# Interface mutations in a minibinder against a Catellatospora WXG100 protein

Target, a WXG100 family type VII secretion target from Catellatospora: MDMANTLDIPVAELRAALQQFRELEQEAEQVRNAVDGGVRGIGNSWYGQARTAYNAEIDNWLADYQRMVAQPMTQLTNWFQQMIVIMEDVEAQNS

Starting binder, 63 residues: MSLAALVATLRGRFNDLLDNFSVQMSIRSEIFDDNDDDDDDIYERIRDLFERVVELMEKIASA

The site was a long, largely hydrophobic helical surface. Binder helix 1 ran from target Trp79 past Met68 and Trp61 to Tyr54, while helix 2 ran back from target Glu27 past Phe21 toward Pro10. All structures and binding outcomes described here were computational predictions, not measurements. Each round mutated the baseline, the best design up to that point.

## Round 1: p.Ala63Leu

Ala63, the binder's terminal loop residue, had no stable contact with the target. The mutation weakened the predicted association and was dropped. The variant could not be placed reliably, so no contacts explained the loss.

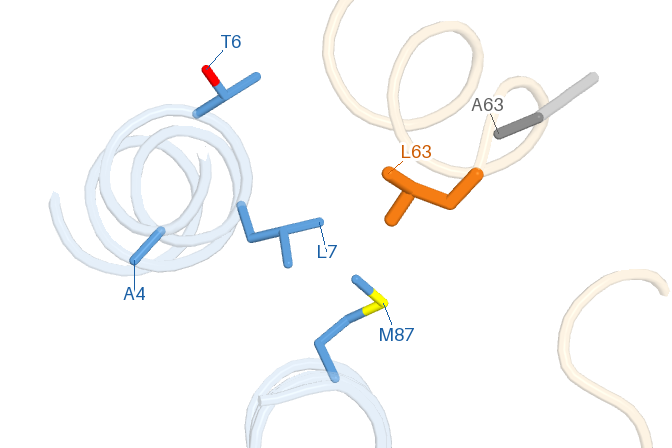
Binder p.Ala63Leu near target Leu7 and Met87, with the old side chain gray, the new one orange and target residues blue. Throughout, dashed lines are the polar contacts of just the one model drawn; the text goes by what most predictions agree on, which may be fewer bonds.

## Round 2: p.Ile31Lys

In binder helix 1, Ile31 lay against target Tyr54, Glu57 and Trp61. The mutation benefited predicted binding and entered the baseline. Lys31 traded that packing for a salt bridge with target Glu57, probably a better match for this acidic spot. Nearby, binder Phe32 left target Val35 and gained Glu57 and Trp61, while binder Asp34 reached target Val39.

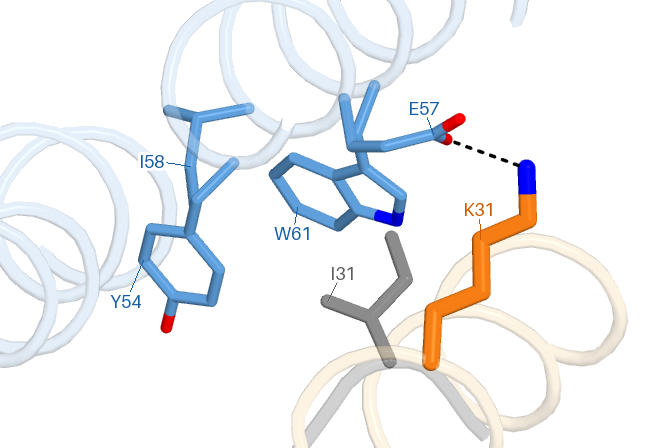
Binder p.Ile31Lys with target Tyr54, Glu57 and Trp61.

## Round 3: p.Ile42Arg and p.Arg45His

In helix 2, binder Ile42 touched target Glu27, and binder Arg45 rested on target Leu24 while forming a salt bridge with Glu27. The computed effect was a large reduction in binding, and the pair was discarded. No dependable arrangement emerged. Mostly uncharged histidine may have forfeited the salt bridge, but neither mutation was tested alone.

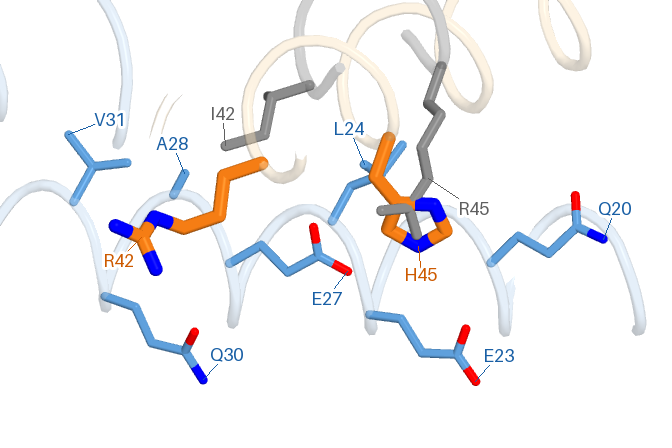
Binder p.Ile42Arg and p.Arg45His, overlaid on the baseline, with target Leu24 and Glu27.

## Round 4: p.Gln24Ser and p.Leu49Trp

Binder Gln24 in helix 1 hydrogen-bonded to target Trp61 and lay against it, Asp64 and Tyr65. Binder Leu49 in helix 2 contacted target Ala17, Gln20 and Phe21. The variant was predicted to track the baseline closely and was not adopted.

Ser24 kept the backbone hydrogen bond to target Trp61 but lost the side-chain bond and the Asp64 contact. Trp49 hydrogen-bonded to the backbone of target Ala17 and exchanged Gln20 for Phe80. Gains and losses may have cancelled.

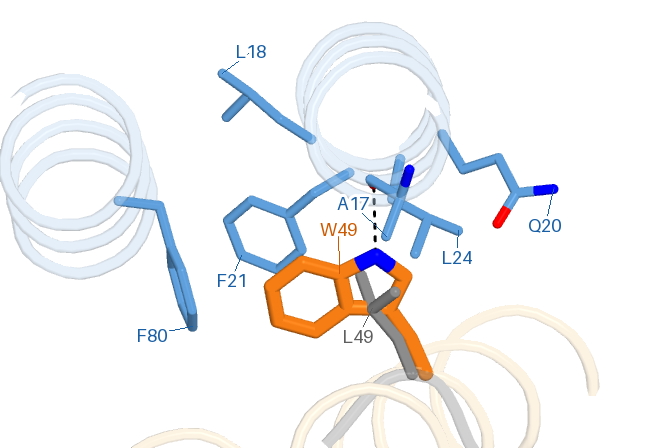
Binder p.Leu49Trp with target Ala17, Phe21 and Phe80.

## Round 5: p.Leu17Phe, p.Asn20Glu and p.Arg28Lys

Along binder helix 1, Leu17 touched target Val69 and Met73, Asn20 hydrogen-bonded to the backbone of target Met68, and Arg28 lay on target Val35 and Trp61. Predicted affinity came out far behind the baseline, which stood. The complex was too uncertain to interpret, although glutamate's inability to donate a side-chain hydrogen bond was one possible cause.

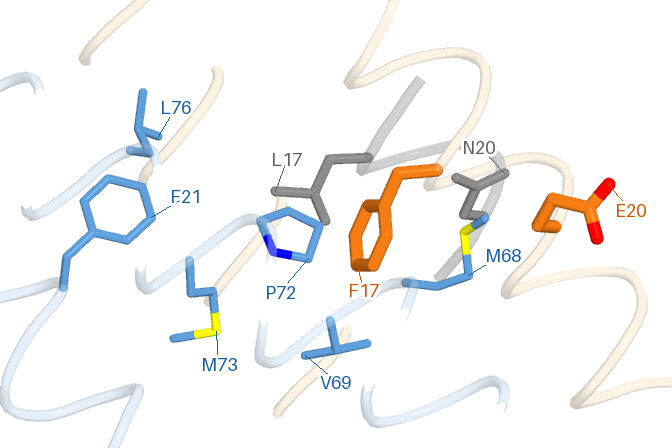
Binder p.Leu17Phe and p.Asn20Glu with target Met68, Val69 and Met73.

## Round 6: p.Leu6Ile, p.Leu10Gln and p.Leu17Trp

Binder Leu6 and Leu10, early in helix 1, covered target Trp79, and binder Leu17 met target Val69 and Met73. The variant was modelled to grip much worse and was rejected. Its position was unresolved. A polar glutamine on a hydrophobic patch or crowding by tryptophan could have contributed.

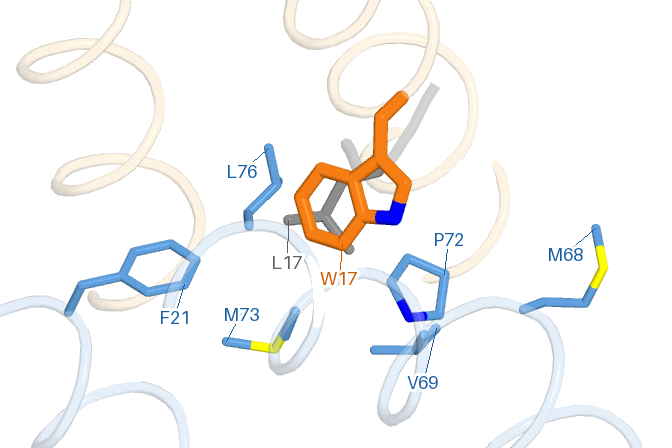
Binder p.Leu17Trp, overlaid on the baseline, with target Val69 and Met73.

## Round 7: p.Asn20Ile

Binder Asn20 both touched target Met68 and hydrogen-bonded to its backbone. Isoleucine greatly weakened the predicted association and was not kept. No reliable complex resulted, but a nonpolar side chain cannot supply that hydrogen bond, which plausibly mattered.

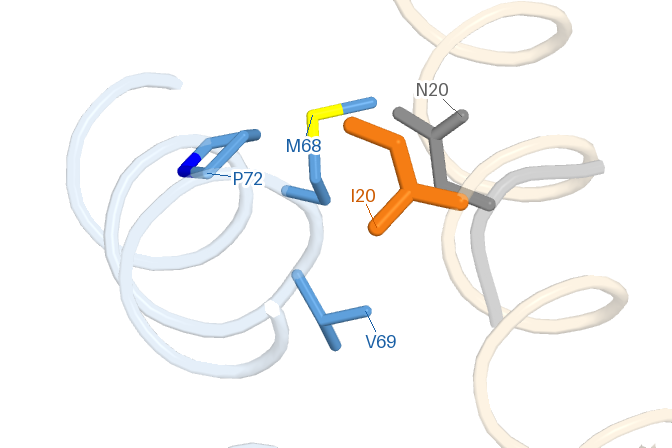
Binder p.Asn20Ile, overlaid on the baseline, with target Met68, Val69 and Pro72.

## Round 8: p.Asn20Met and p.Ile60Lys

Binder Asn20, the partner of target Met68, was replaced together with binder Ile60, which met target Pro10 and Met87 from helix 2. The pair harmed predicted binding and was dropped. Both new residues kept those neighbours, but Met20 lacked the hydrogen bond. That loss was consistent with round 7, though placing lysine among nonpolar residues may also have been costly.

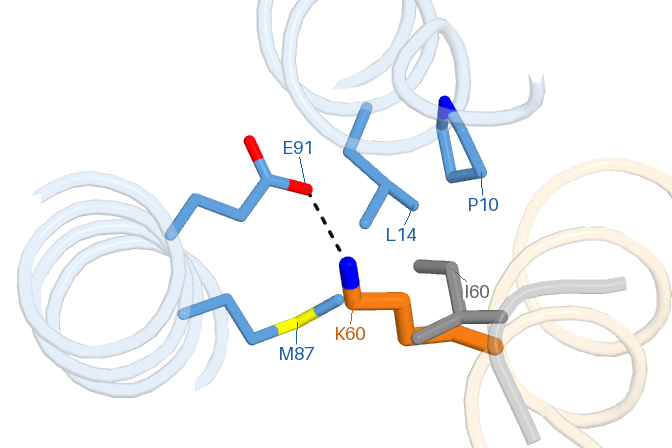
Binder p.Ile60Lys with target Pro10 and Met87.

## Round 9: p.Val53Leu

Binder Val53 in helix 2 sat against target Phe80. The computed effect was a sharp reduction in binding, so valine stayed. The variant had no trustworthy placement, and the longer leucine may simply have lacked room.

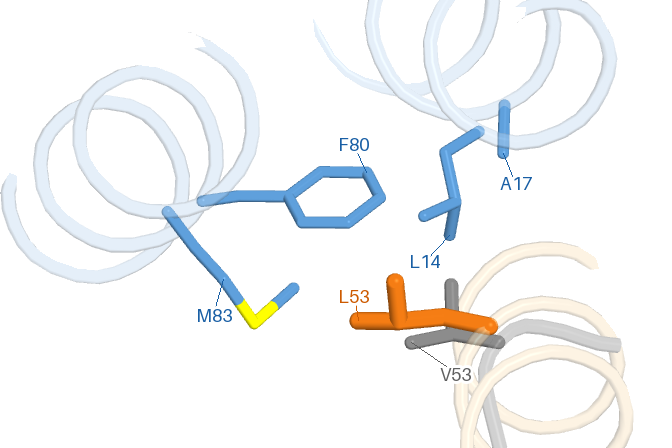
Binder p.Val53Leu, overlaid on the baseline, with target Ala17 and Phe80.

## Round 10: p.Lys31Asp

Binder Lys31 formed the salt bridge with target Glu57. With aspartate, the binder was expected to fall far short of the baseline, and lysine was retained. Although the new contacts were uncertain, charge offered a consistent explanation: beside target Glu57, positive lysine fared best, neutral isoleucine next and negative aspartate worst.

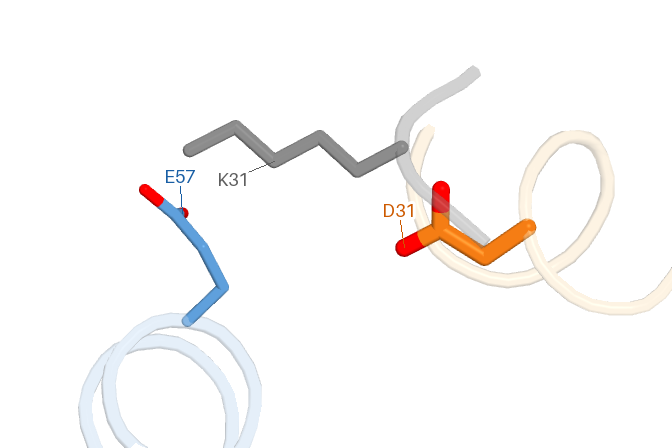
Binder p.Lys31Asp, overlaid on the baseline, with target Glu57.

## Round 11: p.Leu49Tyr

Binder Leu49 nestled against target Ala17, Gln20 and Phe21. Modelled affinity came out far behind, and the mutation was discarded. No clear binding mode remained to explain this. Size alone seemed insufficient, since the larger tryptophan had been tolerated alongside p.Gln24Ser.

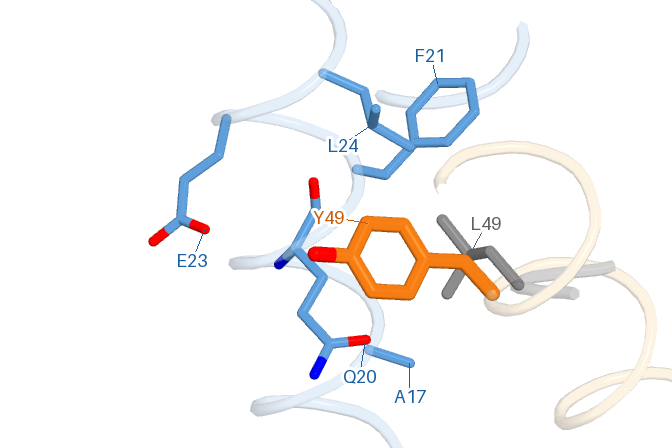
Binder p.Leu49Tyr, overlaid on the baseline, with target Ala17, Gln20 and Phe21.

## Round 12: p.Asp39Arg

Binder Asp39 in helix 2 only grazed target Val31. With arginine, the predicted grip was much worse, and the baseline stood. The variant could not be positioned with confidence, and the slight original contact did not explain so large a loss.

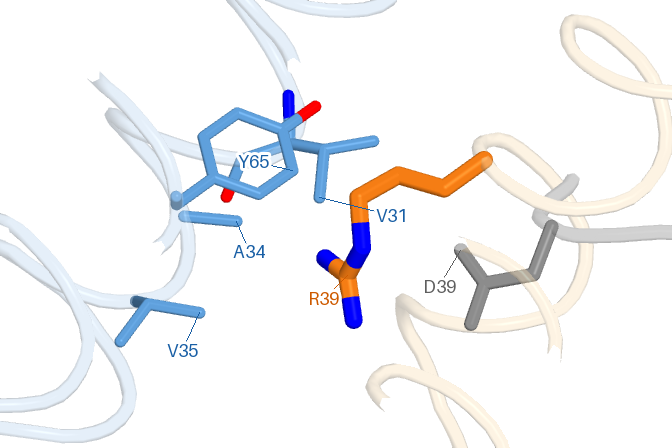
Binder p.Asp39Arg, overlaid on the baseline, with target Val31 and Val35.

## Round 13: p.Ala63Gln

Terminal binder Ala63 still lacked a consistent partner. The mutation strengthened the predicted association and was carried forward. Gln63 touched target loop residues Leu7 and Asp8 and hydrogen-bonded to the Asp8 backbone. Its amide probably provided an attachment that neither alanine nor leucine could.

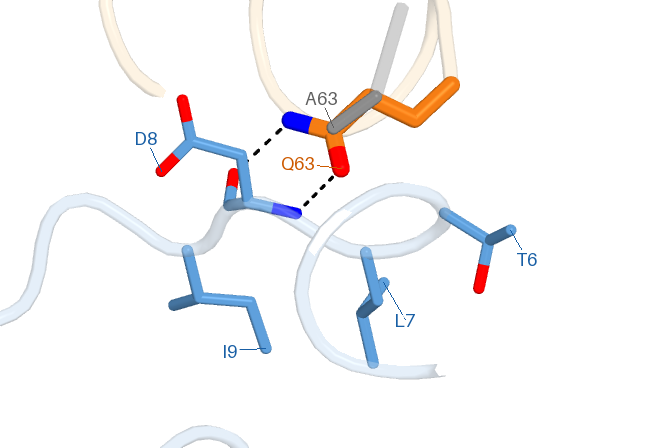
Binder p.Ala63Gln with target Leu7 and Asp8.

## Round 14: p.Leu49Ile, p.Val53Leu and p.Gln63Lys

In this baseline, binder Leu49 touched target Ala17, Gln20, Phe21 and Leu24, binder Val53 met target Phe21 and Phe80, and binder Gln63 held target Leu7 and Asp8. The combination was very harmful to predicted binding and was rejected.

The binder shifted, with Ile49 losing target Ala17 and Leu53 losing target Phe21. Lys63 replaced the hydrogen bond to target Asp8 with a salt bridge. Given round 9, p.Val53Leu was a likely contributor.

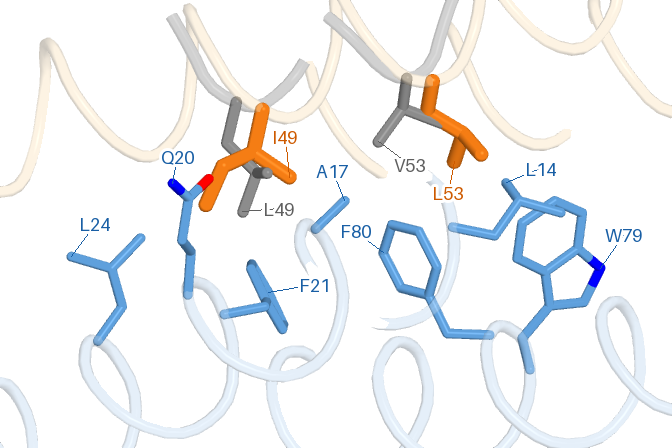
Binder p.Leu49Ile and p.Val53Leu with target Ala17, Phe21 and Phe80.

## Round 15: p.Ile46Leu and p.Met57Leu

In binder helix 2, Ile46 contacted target Leu24, and Met57 contacted target Met87. The computed effect on binding was an improvement, and both mutations joined the baseline. Leu46 added target Met73, Leu57 settled on target Met83, and binder Phe50 gained target Phe21. Hydrophobic shapes probably matched better, though neither mutation could be credited separately.

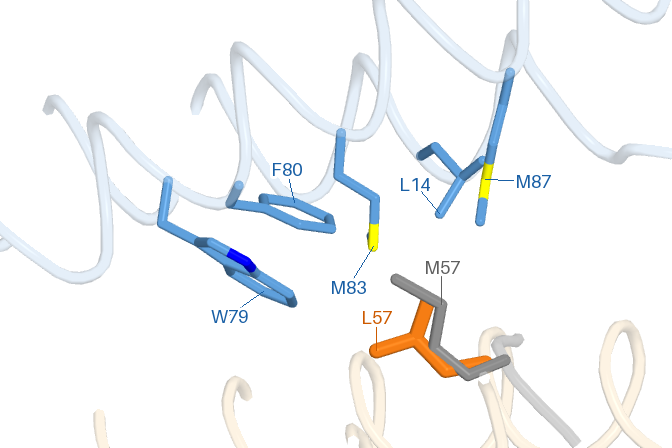
Binder p.Met57Leu with target Met83 and Met87.

## Round 16: p.Phe14Met, p.Ile42Phe and p.Phe50Arg

Binder Phe14 in helix 1 lay on target Phe21 and Leu76. In helix 2, binder Ile42 only brushed target Leu24, Glu27 and Val31, while binder Phe50 touched target Phe21. The variant was predicted to outbind the baseline and replaced it.

Met14 kept the same partners, Phe42 lay against target Leu24, Glu27 and Ala28, and Arg50 made no lasting contact. Binder Asp41 also no longer sat close to the like-charged target Glu27. Fuller packing and reduced repulsion may have helped, but the individual effects were not separated.

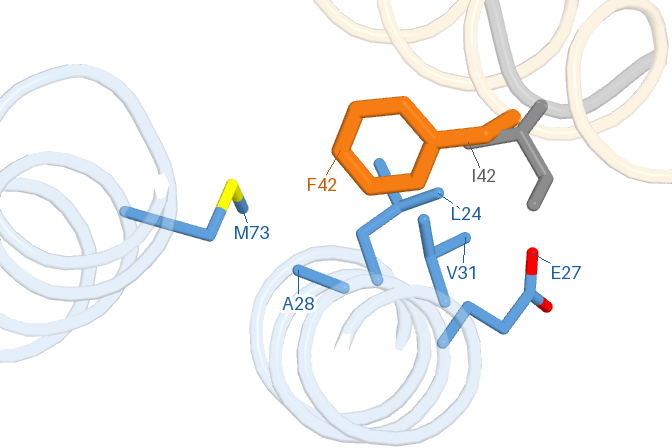
Binder p.Ile42Phe with target Leu24, Glu27 and Ala28.

## Round 17: p.Leu57Phe

Binder Leu57 now touched both target Met83 and Met87. Predicted affinity came out far behind the baseline, so leucine remained. The binder moved and Phe57 had no stable target contact, suggesting that the rigid ring did not fit where methionine and leucine had.

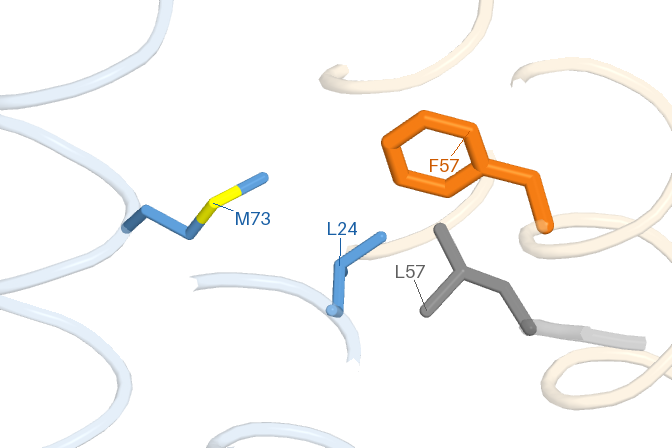
Binder p.Leu57Phe, with the old binder overlaid on the new pose and target Leu24 and Met73 drawn.

## Resulting design

The best design came from round 16 and was predicted to bind far better than the start, with a confidently modelled interface. It carried p.Phe14Met, p.Ile31Lys, p.Ile42Phe, p.Ile46Leu, p.Phe50Arg, p.Met57Leu and p.Ala63Gln.

Final sequence: MSLAALVATLRGRMNDLLDNFSVQMSIRSEKFDDNDDDDDDFYERLRDLRERVVELLEKIASQ

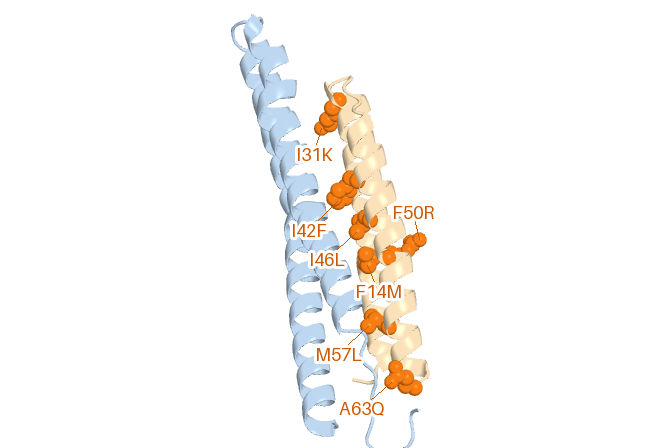
The whole final complex, with the target pale blue, the binder pale orange and side chains that differ from the start as orange spheres.

## What the predictions favored

The predictions favored a continuous hydrophobic face across both binder helices. On helix 1, Leu6, Leu10, Met14 and Leu17 covered target Trp79, Leu76 and Met73, while binder Phe21, Met25, Ile27 and Phe32 gathered around target Tyr65 and Trp61. On helix 2, the preferred set was aromatic Phe42, compact Val53, leucines at 46, 49 and 57, and Ile60. Support for Met14, Phe42 and Leu46 came only from combined mutations.

Polar binder residues were favored where they had specific partners: a positive charge at 31 for target Glu57, amides at 20 and 63 for the backbones of target Met68 and Asp8, and, less certainly, arginine at 45 for target Glu27.

The predictions argued against an acid at binder position 31, nonpolar replacements at 20, leucine at 53 or 63, tyrosine at 49, phenylalanine at 57 and arginine at 39. Even on this hydrophobic site, extra bulk appeared useful only where there was room for it.